Changing a nanobody against a Sorangium DUF4258 protein

The target is a DUF4258 domain-containing protein from Sorangium, or possibly one domain of it.

Target sequence: MISPAEIEAAINAGEVVEDYPEDMRGHSCLLLGSRDGGRPIHVVCAPKPDYLAFITAYIPHADQWSTDFRKRR

Starting nanobody: QVQLVESGGGLVQAGGSLRLSCAASGSTFRNNLRGWYRQAPGKQRELVAAIFGRISANYADSVKGRFTISRDNAKNTVYLQMNSLKPGDTAVYYCNLLRLVGLKSVNYWGQGTQVTVSS

Predicted starting complex, target first:
């Protein structure tokens, strides 16, 4: 389970690795963050004009992502 | 605590350009959502442009192609380049910074800077 603190850190300081300007919920993006030991997490959020909407977080699957988890295979 | 300092407003002829700056200090993060809003007399405040992280920018339809938001994280400053200005762009422009604290959005605002576009 990914903690609220890990999600907040990824949103505030993680790397934006994909941008979804035409998502169904409006503009959203995918952030790469990390947990203890440098293990990757992905967080999806939607920056709205006056709030940041958290959508989902997950451990990216190595079969679907590059070694650094920045690009889809 | 976040403080925002705006600069660059003023009077300009239609067709002209201005660049607004908003320097932030205090407890900020790399990905803080930074934005520009405007309010003309008798109108509601409206979003002009916002940027999240390095690349996730949004623009109001009325300014697309004319205005560009950009971000310099080394200076903790965002810019709004305003080209091809029209009298309808006349407003007080406010910069905004939004950060998460405990997964809650906290907004900070500048004092506003007047932009006046003469016909």
């Amino acid at each position: 389970m990914i903690s609220p603190a890990e999600i907040e850190a990824a949103i505030n300081a993680g790397e934006v690795v994909e941008d979804y300007p035409e998502d169904m919920r409006g503009h959203s993006c995918l952030l790469l963050g990390s947990r203890d030991g440098g293990r990757p997490i992905h967080v999806v959020c939607a920056p709205k004009p006056d709030y940041l909407a958290f959508i989902t977080a997950y451990i990216p699957h190595a079969d679907q992502w590059s070694t650094d988890f920045r690009k889809r295979r | 605590q976040v403080q925002l300092v705006e600069s660059g407003g003023g009077l300009v002829q239609a067709g002209g350009s201005l660049r607004l700056s908003c320097a932030a200090s205090g407890s900020t993060f790399r990905n803080n959502l930074r934005g520009w809003y405007r309010q003309a007399p008798g109108k509601q405040r409206e979003l002009v442009a916002a940027i999240f992280g390095r690349i996730s920018a949004n623009y109001a339809d009325s300014v697309k192609g004319r205005f560009t938001i950009s971000r310099d994280n080394a200076k903790n400053t965002v810019y709004l380049q305003m080209n091809s200005l029209k009298p309808g762009d006349t407003a007080v422009y406010y910069c905004n910074l939004l950060r998460l604290v405990g997964l809650k959005s906290v907004n900070y605002w500048g004092q506003g800077t007047q932009v006046t576009v003469s016909s």

The site takes in a helix bearing target P4, I7, E8, I11 and N12, a hydrophobic patch of strand residues including V16, C29, L31, C45, P47 and L52, and the turn at P49 and D50. Initially, the binder's CDR1 lay at the end of the helix, its F52 in CDR2 covered the patch, and CDR3 stretched from the helix to target Y51 and L52. Numbering is sequential along each chain and follows no antibody scheme.

All structures and binding effects described here were computed, and none was measured. Each variant was built on the best design so far, the parent, and its changes were carried forward only if it improved on that parent.

1. The variant with F29->L, G102->I and S105->K was predicted to bind worse. In the parent, F29 touched target N12, the G102 backbone hydrogen-bonded to target E8, and S105 hydrogen-bonded to the backbone of target L52. The variant could not be placed reliably on the target, so no particular contact can be blamed.

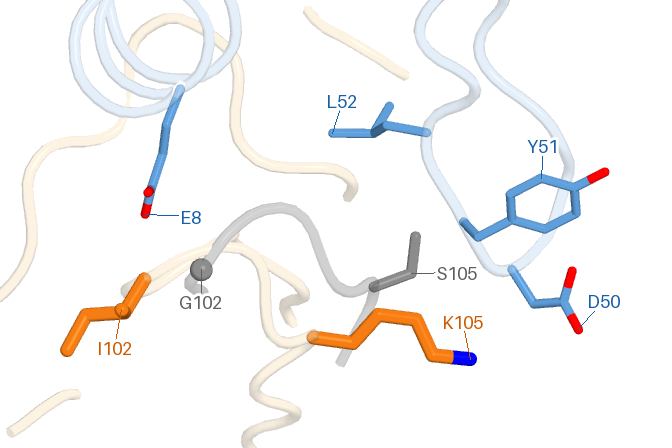
S105->K and G102->I near target E8, D50, Y51 and L52, with old side chains in gray, new ones in orange and target residues in blue. In every panel, a dashed line is a polar contact in that particular model; the text goes by what most predictions agree on, which may be fewer bonds.

2. Together, F52->W, G102->K and N107->D were unfavorable in the model. Tryptophan covered most of the same patch but lost target I11, perhaps because the larger ring fitted less well. K102 kept the backbone bond to target E8 without forming a salt bridge, and D107 gave up a marginal contact with target D50.

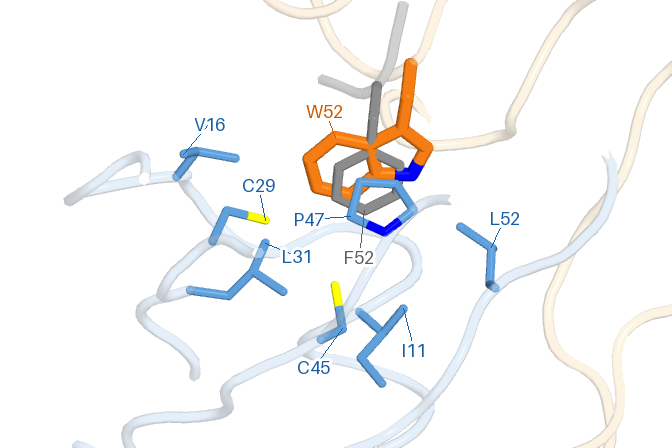
F52->W among target I11, V16, C29, L31, C45, P47 and L52.

3. According to the prediction, A57->P, L98->F and N107->V made the binder no better or worse at holding the target. F98 stayed against target D50 and Y51 but lost L52, while neither P57 nor V107 made a lasting contact. Binder R54 picked up target V16 as binder F52 let go of it, so gains and losses may have cancelled.

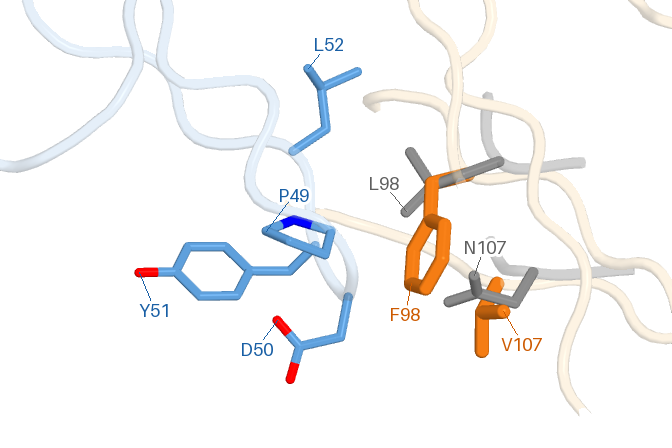
L98->F and N107->V beside target P49, D50, Y51 and L52.

4. Introducing L33->Q and L100->E left predicted binding about as it was. In CDR1, Q33 traded a nonpolar contact with target P47 for a hydrogen bond to the backbone of target K48. In CDR3, E100 lost target E8 but still lay against I11 and L52, presumably through its methylene groups, and kept its backbone bond to target N12.

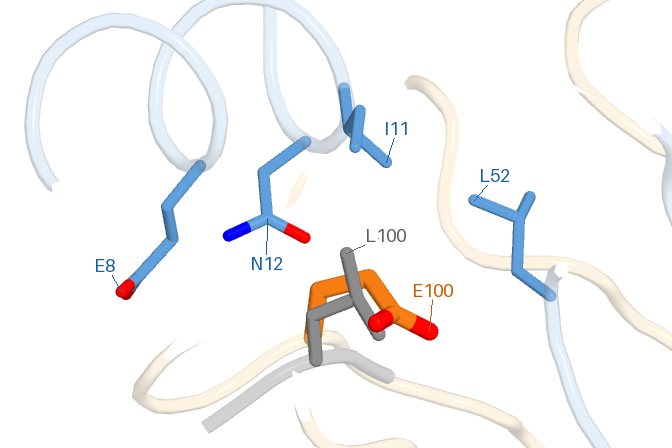
L100->E with target E8, I11, N12 and L52.

5. Relative to the parent, the variant with A57->L and S105->N was expected to bind better, and it became the new parent. Alanine had only grazed target H27, whereas leucine rested on both H27 and P47. N105 preserved serine's contact with target Y51 and its bond to the L52 backbone, and now also packed against L52. Either change may have helped by filling space at the interface.

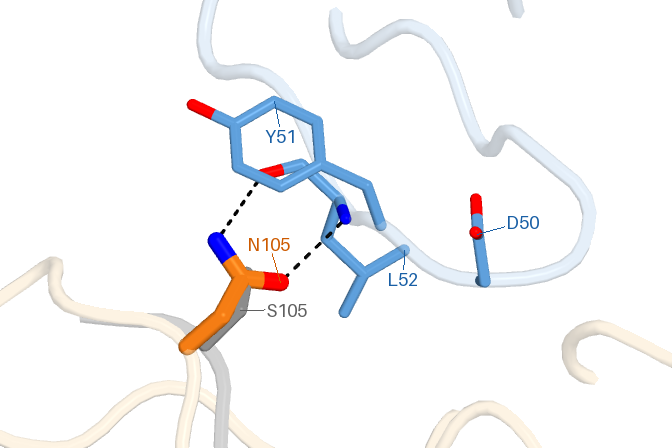
S105->N beside target D50, Y51 and L52.

6. With L98->K, G102->D and N105->D, the binder ended up with far worse predicted binding. K98 left target L52 for D50, and D105 kept its hydrogen bond but no longer packed against L52. Binder L100 lost that leucine too, while D102 brought a negative charge close to target E8. Poorer burial of the leucine and charge repulsion are both plausible causes.

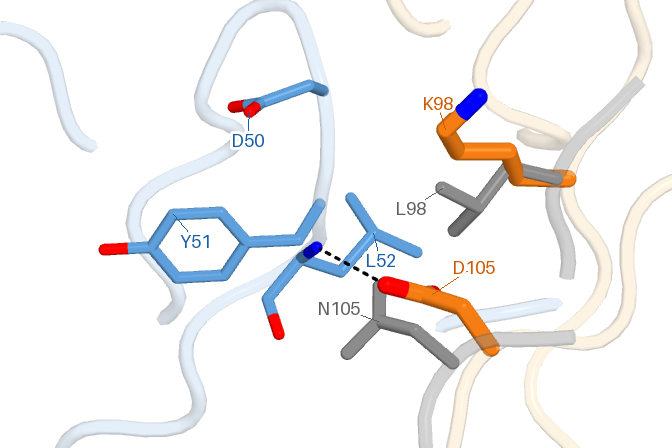
N105->D and L98->K near target D50, Y51 and L52.

7. The variant carrying R30->K and F52->L was computed to bind worse and was dropped. K30 lost arginine's contact with target A13, and neighboring binder N31 lost its bonds to target I11 and N12. The leucine at binder position 52 reached target V16, P47 and L52 but missed C29 and C45, suggesting that it was too small for the patch.

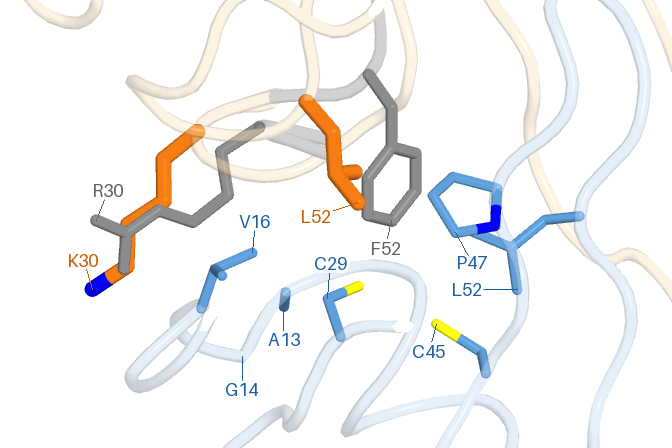
F52->L and R30->K with target A13, G14, V16, C29, C45, P47 and L52.

8. The combination of N58->Y, R99->K and L103->M was predicted to be favorable, and all three were kept. Y58 sat against target P49 as asparagine had, though an aromatic ring is generally a better partner for proline. K99, like arginine, only brushed target N12. The longer, flexible M103 retained target P4, I7 and E8 and added F54, the clearest gain in contact, although its contribution was not isolated.

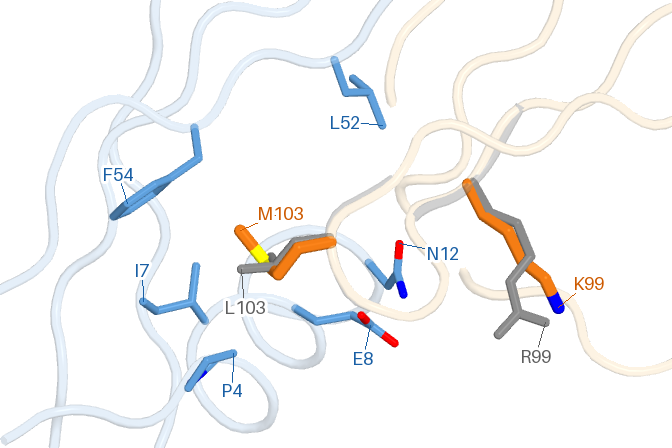
L103->M and R99->K with target P4, I7, E8, N12, L52 and F54.

9. By the prediction, F29->L, V101->I and N105->Y made the binder worse at holding the target. Y105 still lay against target Y51 and L52, but the hydrogen bond to the L52 backbone was gone, a likely cost. L29 lost target A13, I101 remained marginal at target E8, and binder M103 slipped off target F54.

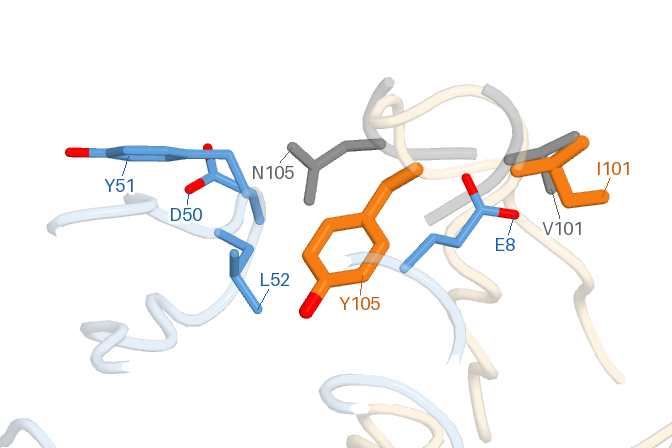
N105->Y and V101->I near target E8, D50, Y51 and L52.

10. Making N32->E, I55->P and L57->F weakened modelled binding. E32 stayed on the fringe of target N12, and P55 lost isoleucine's light contacts with target V16, D19 and H27. F57 held neither target H27 nor P47, so the rigid ring apparently could not occupy the space that leucine had.

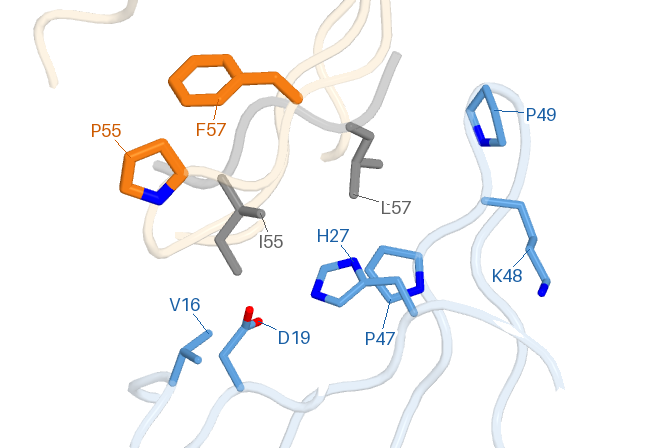
L57->F and I55->P with target V16, D19, H27, P47, K48 and P49.

11. Compared with the parent, L57->Y with L100->G was expected to bind worse. Y57 lost target P47 and scarcely reached H27. G100 kept the backbone bond to target N12 but had no side chain to lay against E8, I11 and L52. The binder also shifted on the target, plausibly because both CDR2 and CDR3 had lost support.

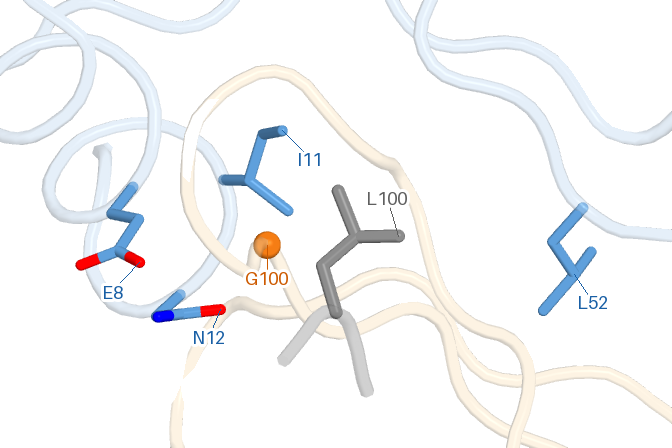
L100->G with target E8, I11, N12 and L52.

12. As for L57->V and N105->R, the binder came out with worse predicted binding. The shorter V57 made a backbone hydrogen bond to target H27 in place of leucine's packing against H27 and P47. R105, like tyrosine before it, touched target Y51 and L52 without bonding to the L52 backbone, perhaps being too long to do so.

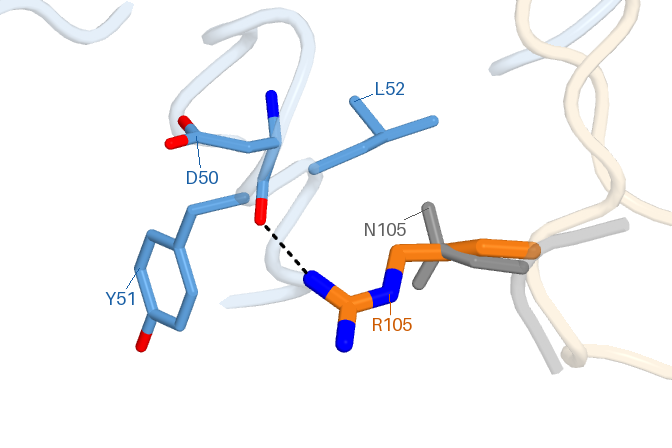
N105->R beside target D50, Y51 and L52.

13. The variant with R30->S, L33->H and R54->N was predicted to bind far better and became the parent. H33 gave up target D50 and Y51, kept L52, and hydrogen-bonded to the backbone of K48 and P49. S30 lost arginine's bond to the backbone of target A13, and position 54 made no steady contact before or after. CDR1 also rearranged, with binder N32 taking over from N31 at target I11 and N12. Histidine's bonds and the reseated loop could each explain the gain.

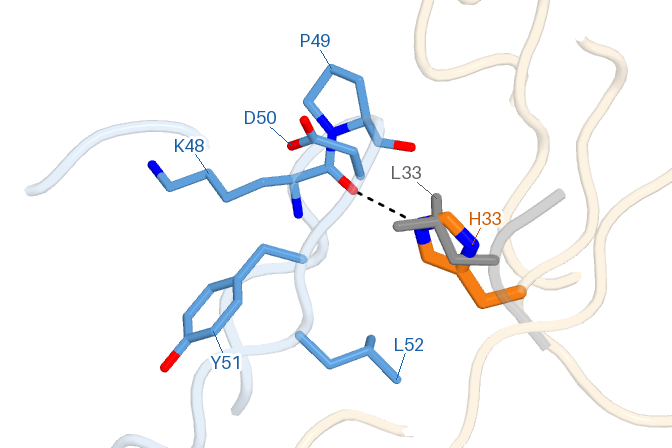
L33->H with target K48, P49, D50, Y51 and L52.

14. Taken together, S30->Q, F52->Y and G102->E had little predicted effect. Y52 kept all of phenylalanine's packing and added a hydrogen bond to the backbone of target I11, which may only have repaid the cost of burying a hydroxyl. Q30 remained peripheral. E102 kept the backbone bond to target E8, so an acid here was not necessarily harmful.

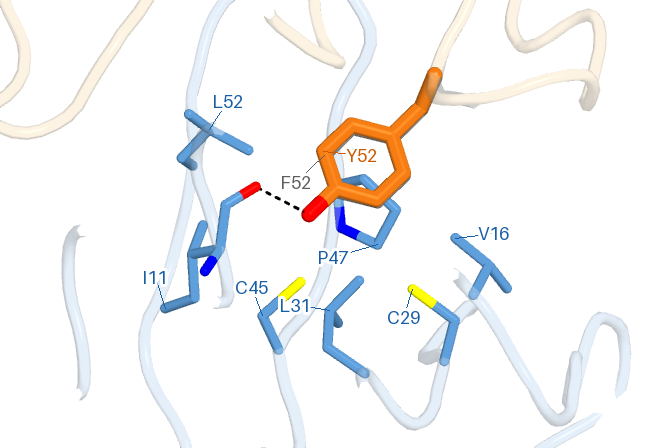
F52->Y among target I11, V16, C29, L31, C45, P47 and L52.

15. According to the model, F52->L, Y58->T and L100->F made the binder far worse at holding the target. The new leucine kept only target V16 and P47, leaving C29, L31, C45 and L52. T58 still touched target P49, and F100 exchanged target L52 for F54. Uncovering the patch is the likeliest explanation, though the other changes may have added to it.

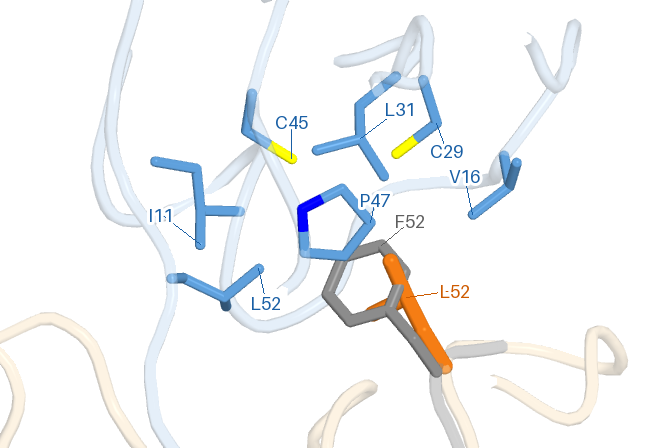
F52->L among target I11, V16, C29, L31, C45, P47 and L52.

16. Combining F52->N, L100->F and G102->E greatly weakened predicted binding. F100 kept leucine's contacts and added target F54, and E102 kept its backbone bond to target E8. The small, polar N52, however, touched only target P47, and binder N32 lost its hold on target I11 and N12. This again points toward the patch.

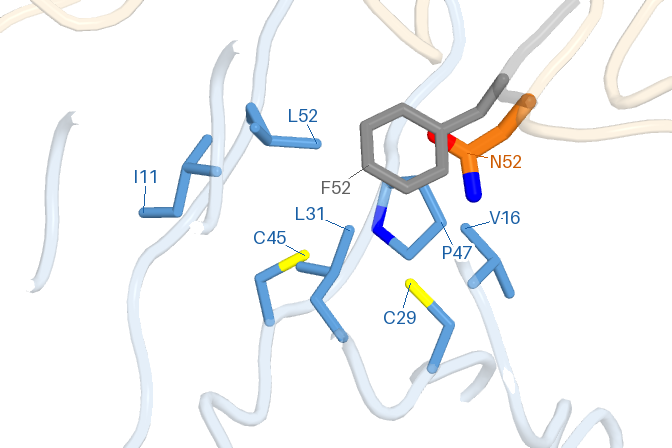
F52->N among target I11, V16, C29, L31, C45, P47 and L52.

17. Against the parent, F52->K with L100->F was expected to bind far worse. K52 hydrogen-bonded to the backbone of target I11 and G14 but packed only against V16 and L31, and F100 lost target L52. The binder shifted and its N32 came away from the helix. A charged chain seems a poor substitute for the ring, although L100->F, present here and in variants 15 and 16, may share the responsibility.

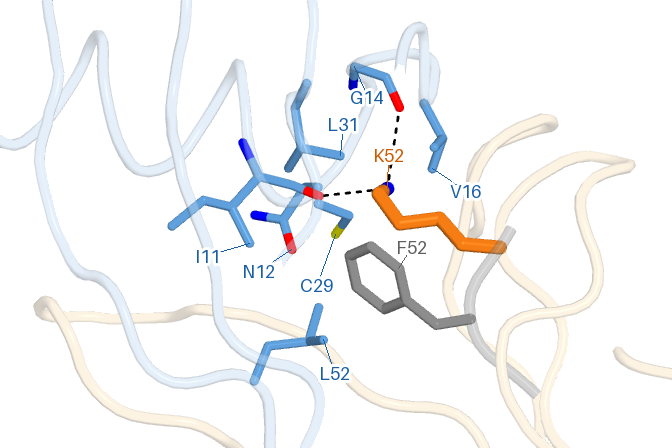
K52, from F52->K, with target I11, N12, G14, V16, C29, L31 and L52.

18. With N31->Q, N32->T and N105->D, the binder ended up worse in the prediction. Q31 stayed marginal. T32 remained bonded to target I11 and N12 and added contact with A13, but lost the bond to the G14 backbone. As in variant 6, D105 kept its hydrogen bond yet lost its packing against target L52. Either loss could account for the decline.

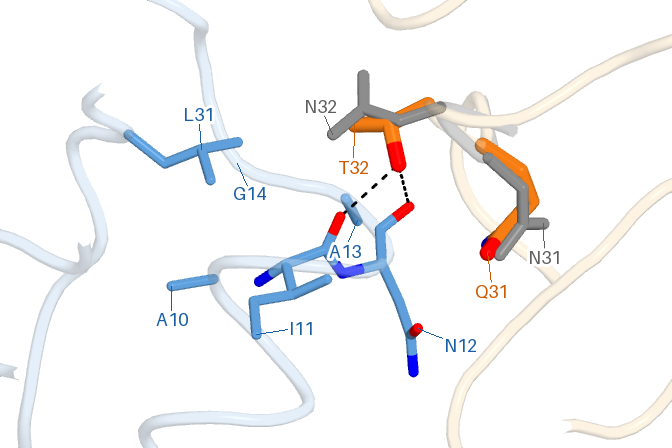
N32->T and N31->Q with target A10, I11, N12, A13, G14 and L31.

19. The variant with S30->G, Y58->F and L98->S was computed to bind worse. G30 stayed at the edge of target N12 and A13, and F58 still met target P49. L98 had rested against target D50, Y51 and L52, whereas serine only grazed L52. That lost packing probably outweighed small gains elsewhere.

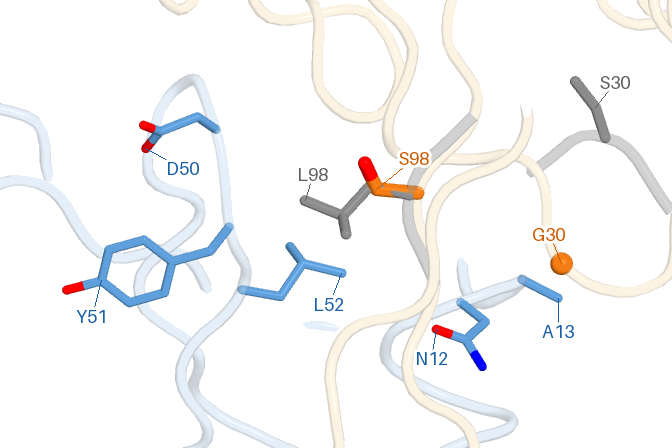
L98->S and S30->G with target N12, A13, D50, Y51 and L52.

The best design overall was variant 13, which had a confidently modelled interface and was predicted to bind far better than the start. It carried A57->L, S105->N, N58->Y, R99->K, L103->M, R30->S, L33->H and R54->N.

Final nanobody: QVQLVESGGGLVQAGGSLRLSCAASGSTFSNNHRGWYRQAPGKQRELVAAIFGNISLYYADSVKGRFTISRDNAKNTVYLQMNSLKPGDTAVYYCNLLKLVGMKNVNYWGQGTQVTVSS

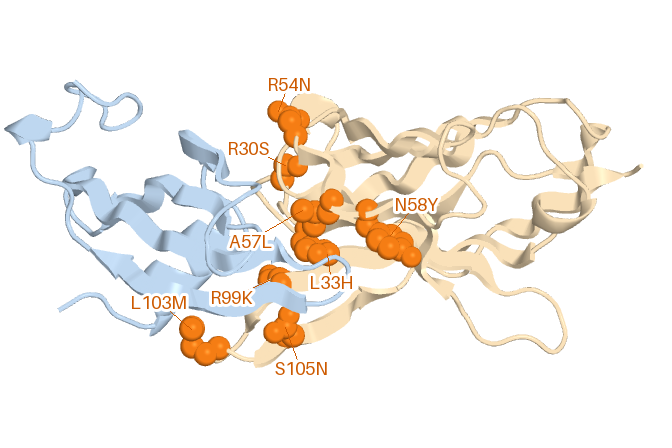
The whole final complex, with the target in pale blue, the binder in pale orange and side chains that differ from the start as orange spheres.

Since changes always came in groups, the preferences at single positions are inferences. Above all, the predictions favor phenylalanine or tyrosine at binder position 52, covering target V16, C29, L31, C45, P47 and L52. Around that ring they favor leucine at 57 against target P47, tyrosine at 58 against target P49, and leucines at 98 and 100 against target L52, with methionine at 103 reaching from the helix to target F54. Phenylalanine at 98 and glutamate at 100 were tolerated in otherwise altered variants.

The favored polar side chains are compact and bond to exposed target backbone: binder N32 to I11 and G14, H33 to K48 and P49, and N105 to L52. Binder positions 100, 102 and 103 also grip target N12 and E8 through their own backbone, while 30 and 54 make little direct contact.

The predictions argue against leucine, tryptophan, asparagine or lysine at binder position 52, aromatics or valine in place of L57, serine or lysine at 98, glycine or possibly phenylalanine at 100, and bulky or charged residues at 105.